Target sequence, a bacterial heme NO-binding domain-containing protein: MSDIRGLIIQSRLDYIEAKDGGKAYNKVFQKLSEPVRQSVGEQVFPTNLYPFHQLRDLDLAIGESIDQPLESIFREIGSQFAQKTLDRYFFNYLESQDPQKFLAQIDKLYGYLWSFGEYSYQKNKANSASVRFDYDEDIHKTYCWFMQQFLIKGVEMCGGVDVKLDEKECEAEGGGSCTYRISWSK

Starting binder sequence, a 66-residue minibinder: MSREGRLALRLAENFASMDATDIDFIITKGLIVDLIKKGSTSKEDADEILSILMESRAEQVRRALQ

Folding the sequences together gives this model.
Amino acid sequence: MSDIRGLIIQSRLDYIEAKDGGKAYNKVFQKLSEPVRQSVGEQVFPTNLYPFHQLRDLDLAIGESIDQPLESIFREIGSQFAQKTLDRYFFNYLESQDPQKFLAQIDKLYGYLWSFGEYSYQKNKANSASVRFDYDEDIHKTYCWFMQQFLIKGVEMCGGVDVKLDEKECEAEGGGSCTYRISWSK
Amino acid sequence: MSREGRLALRLAENFASMDATDIDFIITKGLIVDLIKKGSTSKEDADEILSILMESRAEQVRRALQ
Repeated sequence: MSDIRGLIIQSRLDYIEAKDGGKAYNKVFQKLSEPVRQSVGEQVFPTNLYPFHQLRDLDLAIGESIDQPLESIFREIGSQFAQKTLDRYFFNYLESQDPQKFLAQIDKLYGYLWSFGEYSYQKNKANSASVRFDYDEDIHKTYCWFMQQFLIKGVEMCGGVDVKLDEKECEAEGGGSCTYRISWSK
Repeated sequence: MSREGRLALRLAENFASMDATDIDFIITKGLIVDLIKKGSTSKEDADEILSILMESRAEQVRRALQ
């Protein structure tokens, strides 16, 4: 069973609870199957493991319920998740204030956050790196935008300026992996 | 007890049932502290909730040293 930490599910719940005074939350939950609704509708425990398909179902329900571009929604969630978790819980990953070291250490964070797939990192140049996610699951593009924005924000929090991320390949679009090239000016 | 206090209590109880890591403890403690503050939880209730968390962590650490 491929699992993820409840922290990732909670990032979605926090977003929809803040939207439209809670109306978005109700619309989203109306679209979830009863087993998923029961699982994520009670208190989510951020340190517990949850089946990955519950995240996928939740993301699709969010997209159907909020009248905003899907990419914009999940990039916002990813940026908020990075800010909250890196500032509060994963502060040690920012300690060096070096974007390259941050990106290299994601392997450890990856291993905590979910039970499937692999992460790899390669330095390209002083201010450029490539990262690769090999998922074993049927991911949706919403997860890709979430992860891309987490990486961008994390590099910014390490002092990266004018951070850019180029998607070279996307597993959700039929590629062999999710491969990103990240660069910054300082 | 407020809604936030009940959520914090459930977090402490869930943590007590875990084979927890240091990361699990850091996250759980931070969330409990935030909820106690948000709910204006009484000192008495807050002390009880935090006692569950801290005693559970001490027990987990003792088991790991065996």

The site on the target includes a loop from E42 to N48, the strand residue R5, and helical residues such as L7, R88, Y89, F90 and Y112. The binder's first helix lies against that loop, while its second also reaches the helices. Nothing here is measured in the laboratory: all structures and effects on binding are a model's predictions.

Q: Binder L7, in the first helix, rests against target Q43 and forms a backbone hydrogen bond with it. What does L to K at position 7 do?

A: Predicted affinity increases, and this mutant becomes the best design so far. K7 keeps the same contacts, while binder R10 gains a hydrogen bond to target Q43 and packing against F45. Binder I27 loses touch with target F90. The benefit may come indirectly, through a better-placed R10.

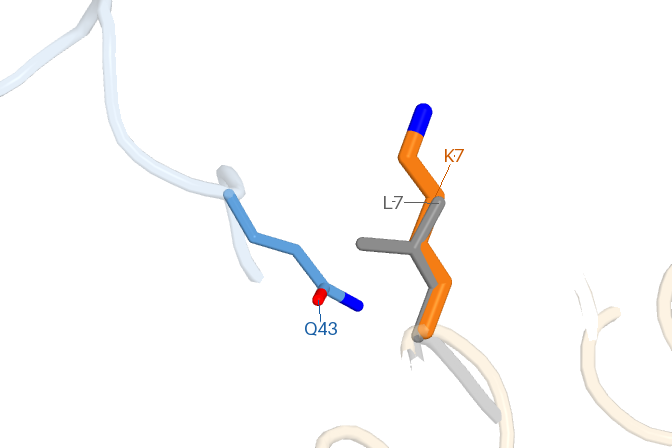
L to K at position 7 beside target Q43, with the old side chain gray, the new one orange and target residues blue. Each close-up shows one of several predicted models, with close polar atoms joined by dashes; the text follows the consensus of the predictions, so the two can differ.

Q: Binder I27, in the second helix, sits among target L7, T47, Y89 and Y112. With K7 carried forward, how does I to H at position 27 fare?

A: The modelled interface deteriorates sharply, and the edit is dropped. The binder can no longer be placed reliably. A polar, flat ring is probably a poor match for this largely hydrophobic patch.

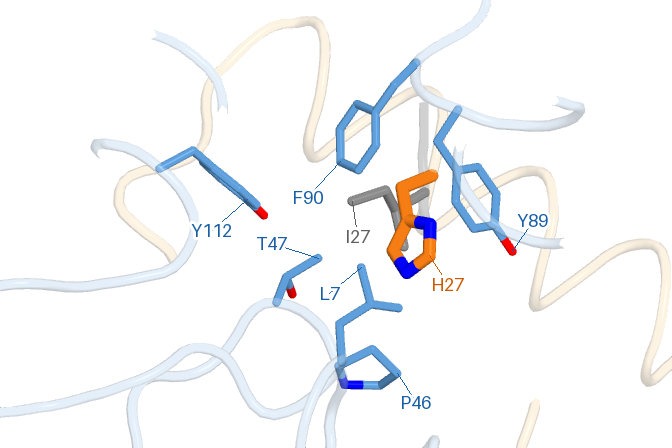
I to H at position 27, overlaid on the earlier design's pose, with target L7, P46, T47, Y89, F90 and Y112.

Q: A turn earlier, binder I23 leans on target Y112. What follows from I to E at position 23?

A: Predicted affinity decreases, so isoleucine stays. E23 still meets target Y112, which suggests that the cost lies in drawing a charge partly out of water and against an aromatic surface.

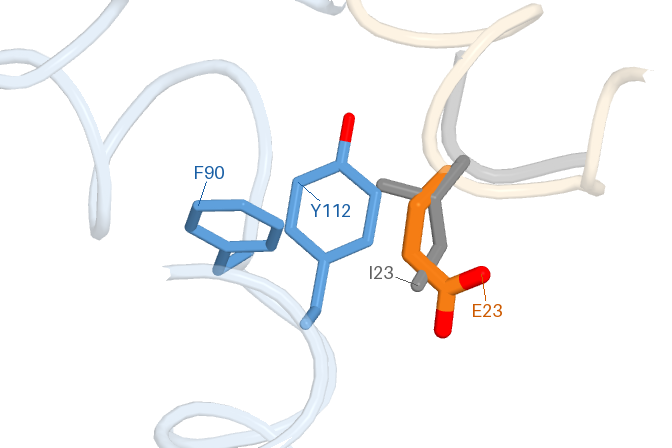
I to E at position 23, with target F90 and Y112.

Q: What about I to S at position 27, putting a small side chain where isoleucine contacts target L7, T47, Y89 and Y112?

A: There is a large decrease in predicted affinity, and I27 is retained. No trustworthy bound arrangement emerges. Serine and histidine differ in size but are both polar, so the patch likely needs nonpolar bulk.

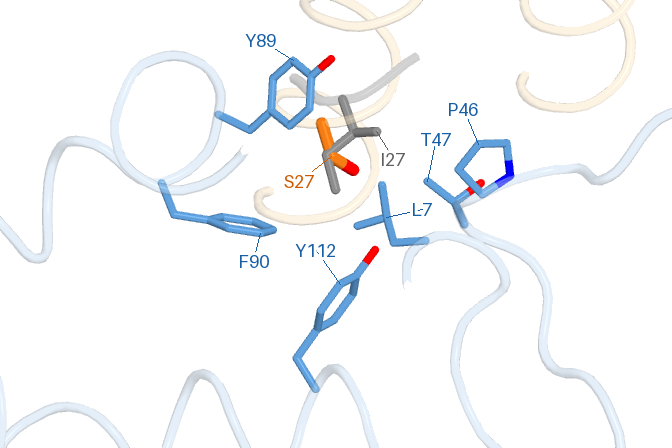
I to S at position 27, with target L7, P46, T47, Y89, F90 and Y112.

Q: Binder K7 has packing and a backbone hydrogen bond with target Q43. What happens with K to R at position 7, which keeps the positive charge?

A: The modelled interface deteriorates, and lysine remains. R7 only grazes target Q43, and binder R10 comes away from target F45, although the second helix gains contacts with target Y89 and F90. Charge alone therefore seems not to explain lysine's advantage; the shape of the side chain may matter too.

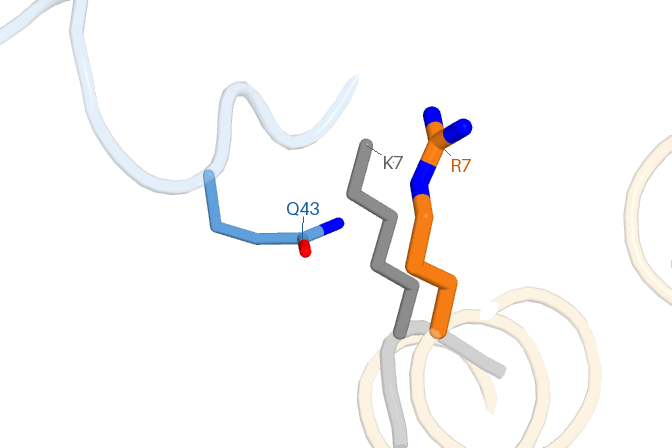
K to R at position 7, with target Q43.

Q: Binder T28, in the second helix, only brushes target T47. What is the effect of T to H at position 28?

A: Predicted affinity decreases, and the edit is set aside. H28 does settle against target T47, and binder G30 gains a backbone hydrogen bond to target R88. However, binder L11 shifts from target F45 to P46, and binder M18 leaves target T47. The larger ring may disturb packing that is worth more than what it adds.

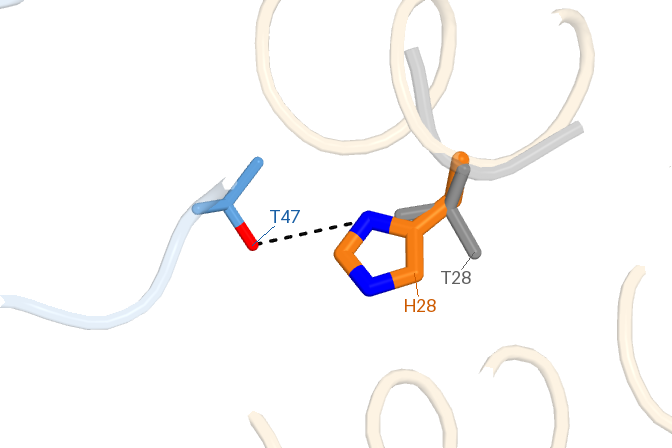
T to H at position 28, with target T47.

Q: Binder M18, in the loop between the first two helices, lies against target T47. How does M to Q at position 18 compare?

A: Predicted affinity is essentially unchanged, so the best design so far keeps methionine. Q18 gives up the packing and hydrogen bonds to target N48, plausibly an even trade beside a polar stretch of the target.

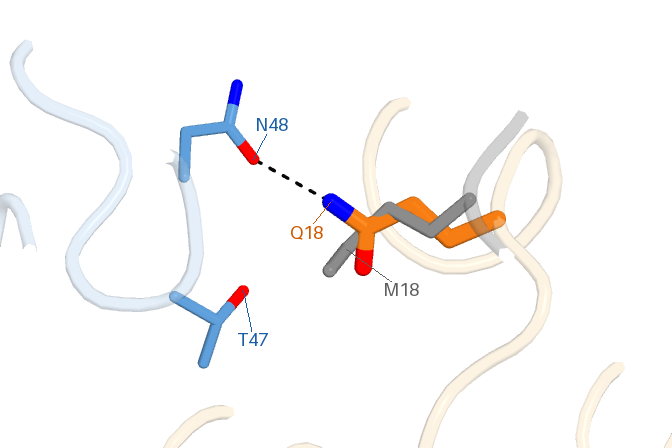
M to Q at position 18, with target T47 and N48.

Q: In the first helix, binder R10 hydrogen bonds to target Q43 and lies along both Q43 and F45. What comes of R to Q at position 10?

A: The modelled interface deteriorates, and arginine stays. The glutamine hardly reaches either target residue, and binder K7 also loses its hold on target Q43. Arginine's length probably helps seat this part of the helix on the target loop.

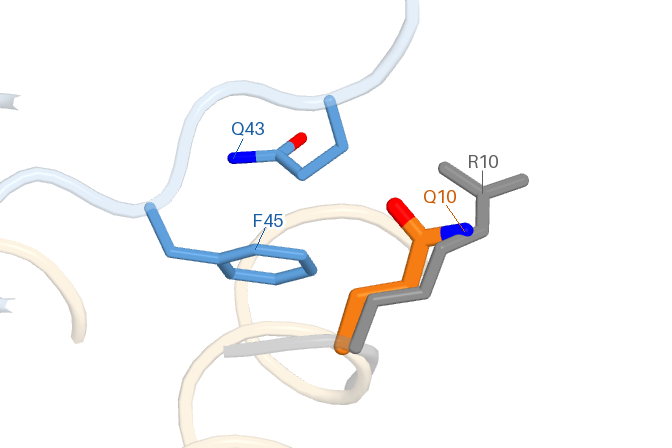
R to Q at position 10, with target Q43 and F45.

Q: Binder L31, in the second helix, touches target P46. Does L to I at position 31 change anything?

A: The modelled interface holds about level, and the edit is not adopted. I31 reaches target Y89 as well as P46, and binder I23 and I27 pick up target F90, but binder R10 loses target F45. Rearranging the same hydrophobic volume appears to bring little net gain.

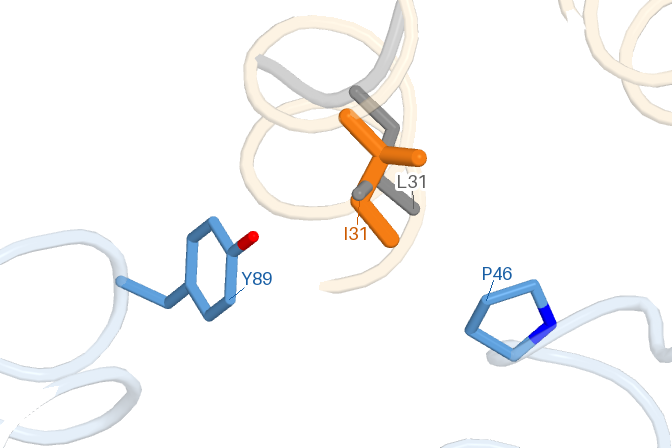
L to I at position 31, with target P46 and Y89.

Q: Binder N14, in the first helix, rests on target F45 and hydrogen bonds to N48. Where does N to S at position 14 lead?

A: Predicted affinity decreases steeply, so asparagine is kept. S14 still meets target F45 but lacks the hydrogen bond. Packing is also lost between binder R10 and target F45, and between binder M18 and target T47. Serine is probably too short to bridge to target N48.

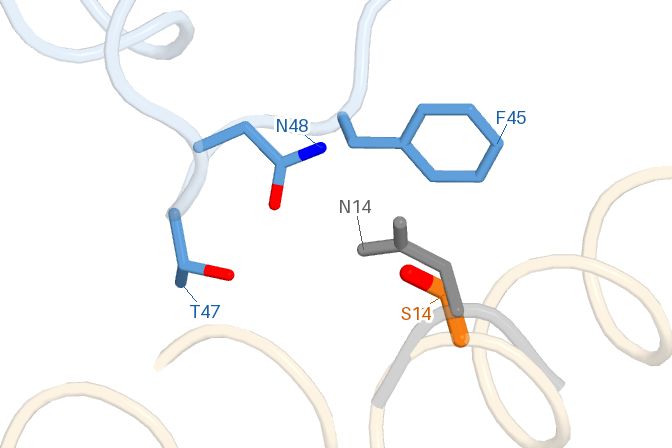
N to S at position 14, with target F45, T47 and N48.

Q: Binder D24, in the second helix, forms a salt bridge with target R5, contacts T47 and hydrogen bonds to Y112. What does D to Y at position 24 bring?

A: The modelled interface deteriorates severely, and the mutant is discarded. Its position on the target is too uncertain for contacts to be read. Tyrosine removes the charge that pairs with target R5, and its ring likely crowds a space suited to a small carboxylate.

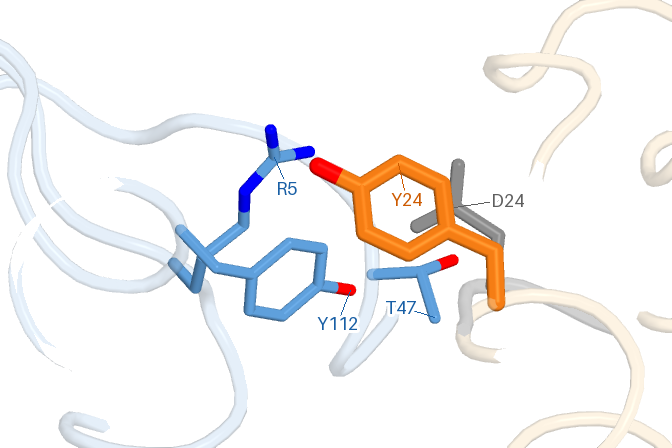
D to Y at position 24, overlaid on the earlier design's pose, with target R5, T47 and Y112.

Q: Binder I23 contacts target Y112. How does the design respond to I to V at position 23?

A: Predicted affinity stays about the same, and I23 remains. V23 touches target F90 and Y112, and binder L31 reaches target Y89. Taken with the glutamate mutant, this suggests that nonpolar character matters more here than exact size.

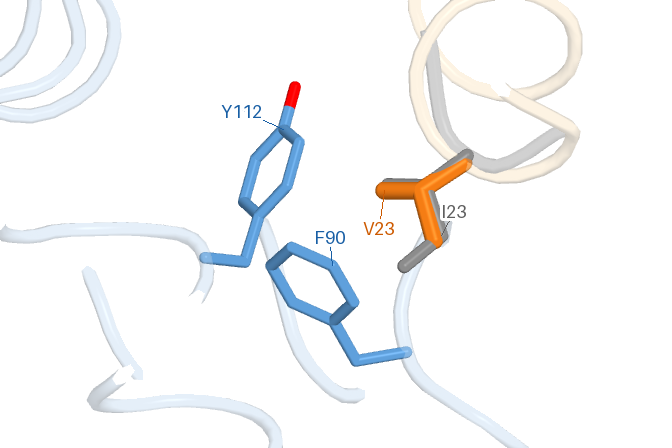
I to V at position 23, with target F90 and Y112.

Q: Binder T21, in the connecting loop, makes only glancing contact with target Y112. What about T to I at position 21?

A: Predicted affinity decreases greatly, and threonine stays. The model finds no dependable placement, and the faint original contact does not explain why. One possibility is that the threonine hydroxyl stabilizes the binder's own turn into the second helix.

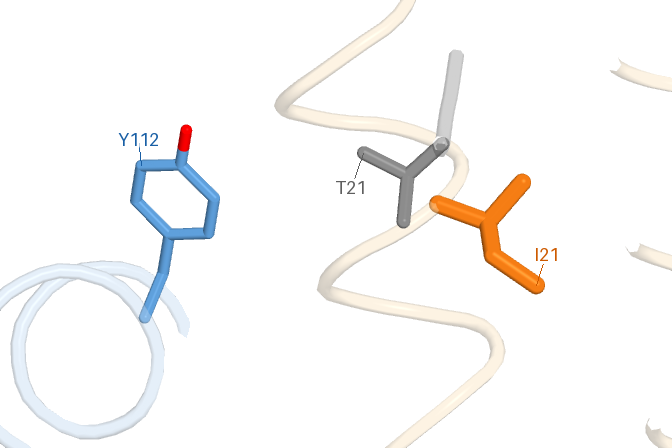
T to I at position 21, with target Y112.

Q: Binder N14 meets target F45 and hydrogen bonds to N48. What results from N to Q at position 14, which lengthens the side chain by a carbon?

A: The modelled interface deteriorates markedly, so N14 is retained. Q14 keeps those contacts, and binder I27 gains target P46 and F90. Yet, as with serine, binder R10 loses target F45 and binder M18 loses target T47. Asparagine's exact length may set the spacing its neighbours need.

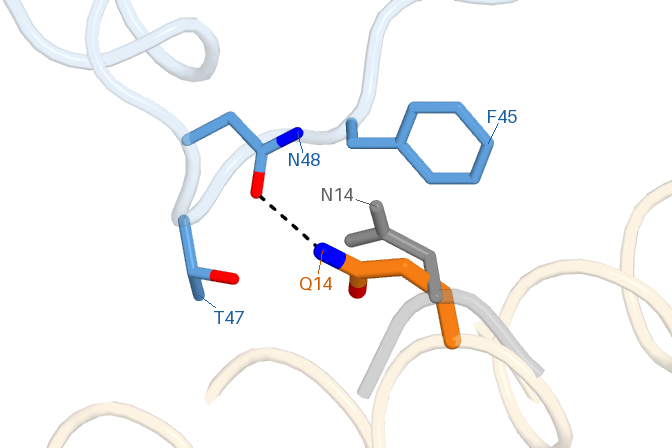
N to Q at position 14, with target F45, T47 and N48.

Q: Binder D34, further along the second helix, forms a salt bridge with target R88. How does D to E at position 34 turn out?

A: There is no appreciable change in predicted affinity, and aspartate stays. E34 merely skims target R88 and Y89, while binder I27 and L31 gain target F90 and Y89, respectively. Either the salt bridge contributes little or the added packing offsets its loss.

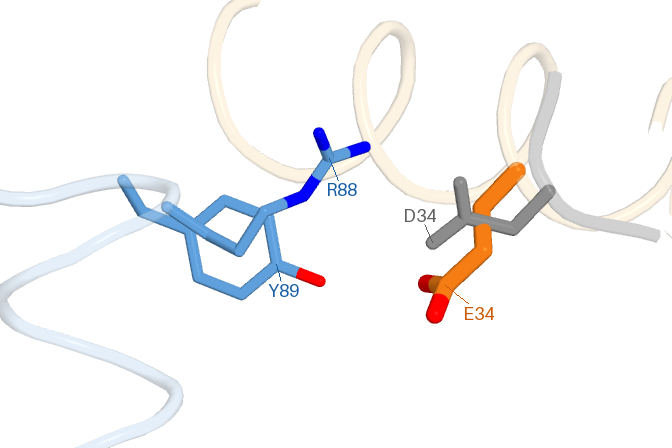
D to E at position 34, with target R88 and Y89.

Q: Binder L31 lies against target P46. What happens with L to F at position 31?

A: The modelled interface improves, and the edit is kept. F31 spans target L7, Q10, P46 and Y89, while binder I23 gains target F90 and binder I27 gains target P46. The larger aromatic ring probably fills a space that leucine and isoleucine leave partly empty.

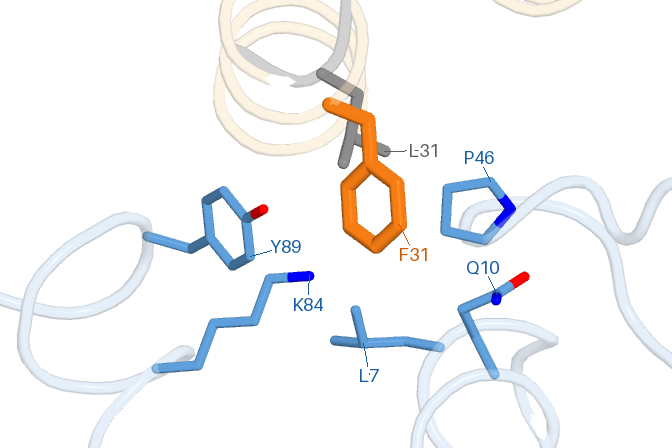
L to F at position 31, with target L7, Q10, P46, K84 and Y89.

The best design overall combines L to K at position 7 with L to F at position 31. Its modelled interface is much improved over the start and is predicted with confidence.

Final binder sequence: MSREGRKALRLAENFASMDATDIDFIITKGFIVDLIKKGSTSKEDADEILSILMESRAEQVRRALQ

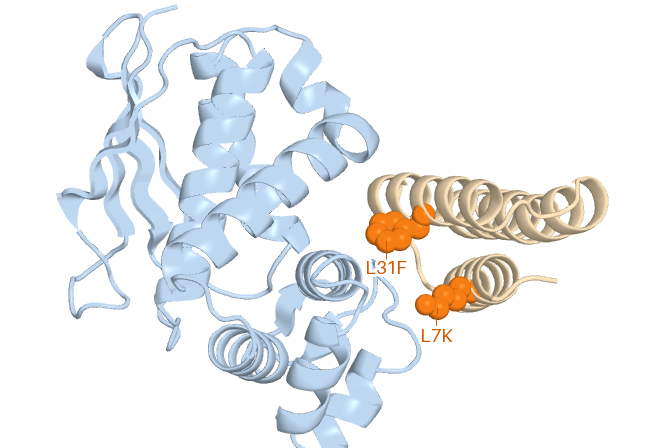
The final complex, with the target pale blue, the binder pale orange and the side chains that differ from the start as orange spheres.

Along the target loop, the predictions favor polar side chains of particular lengths: binder K7 and R10 at target Q43, and binder N14 at target F45 and N48. On the second helix, they favor a small acid at position 24 facing target R5 and Y112, with a hydrophobic face beside it. That face takes isoleucine or valine at 23, isoleucine at 27 and phenylalanine at 31, which together cover target L7, P46, Y89, F90 and Y112.

Binder position 18 tolerates glutamine and 34 tolerates glutamate, while threonine is preferred over the replacements tried at 21 and 28. For predicted affinity, the binder edits to avoid are polar residues at 27, an acid at 23, a bulky neutral ring at 24, arginine in place of K7, a shorter neutral residue at 10, and a longer or shorter side chain at 14.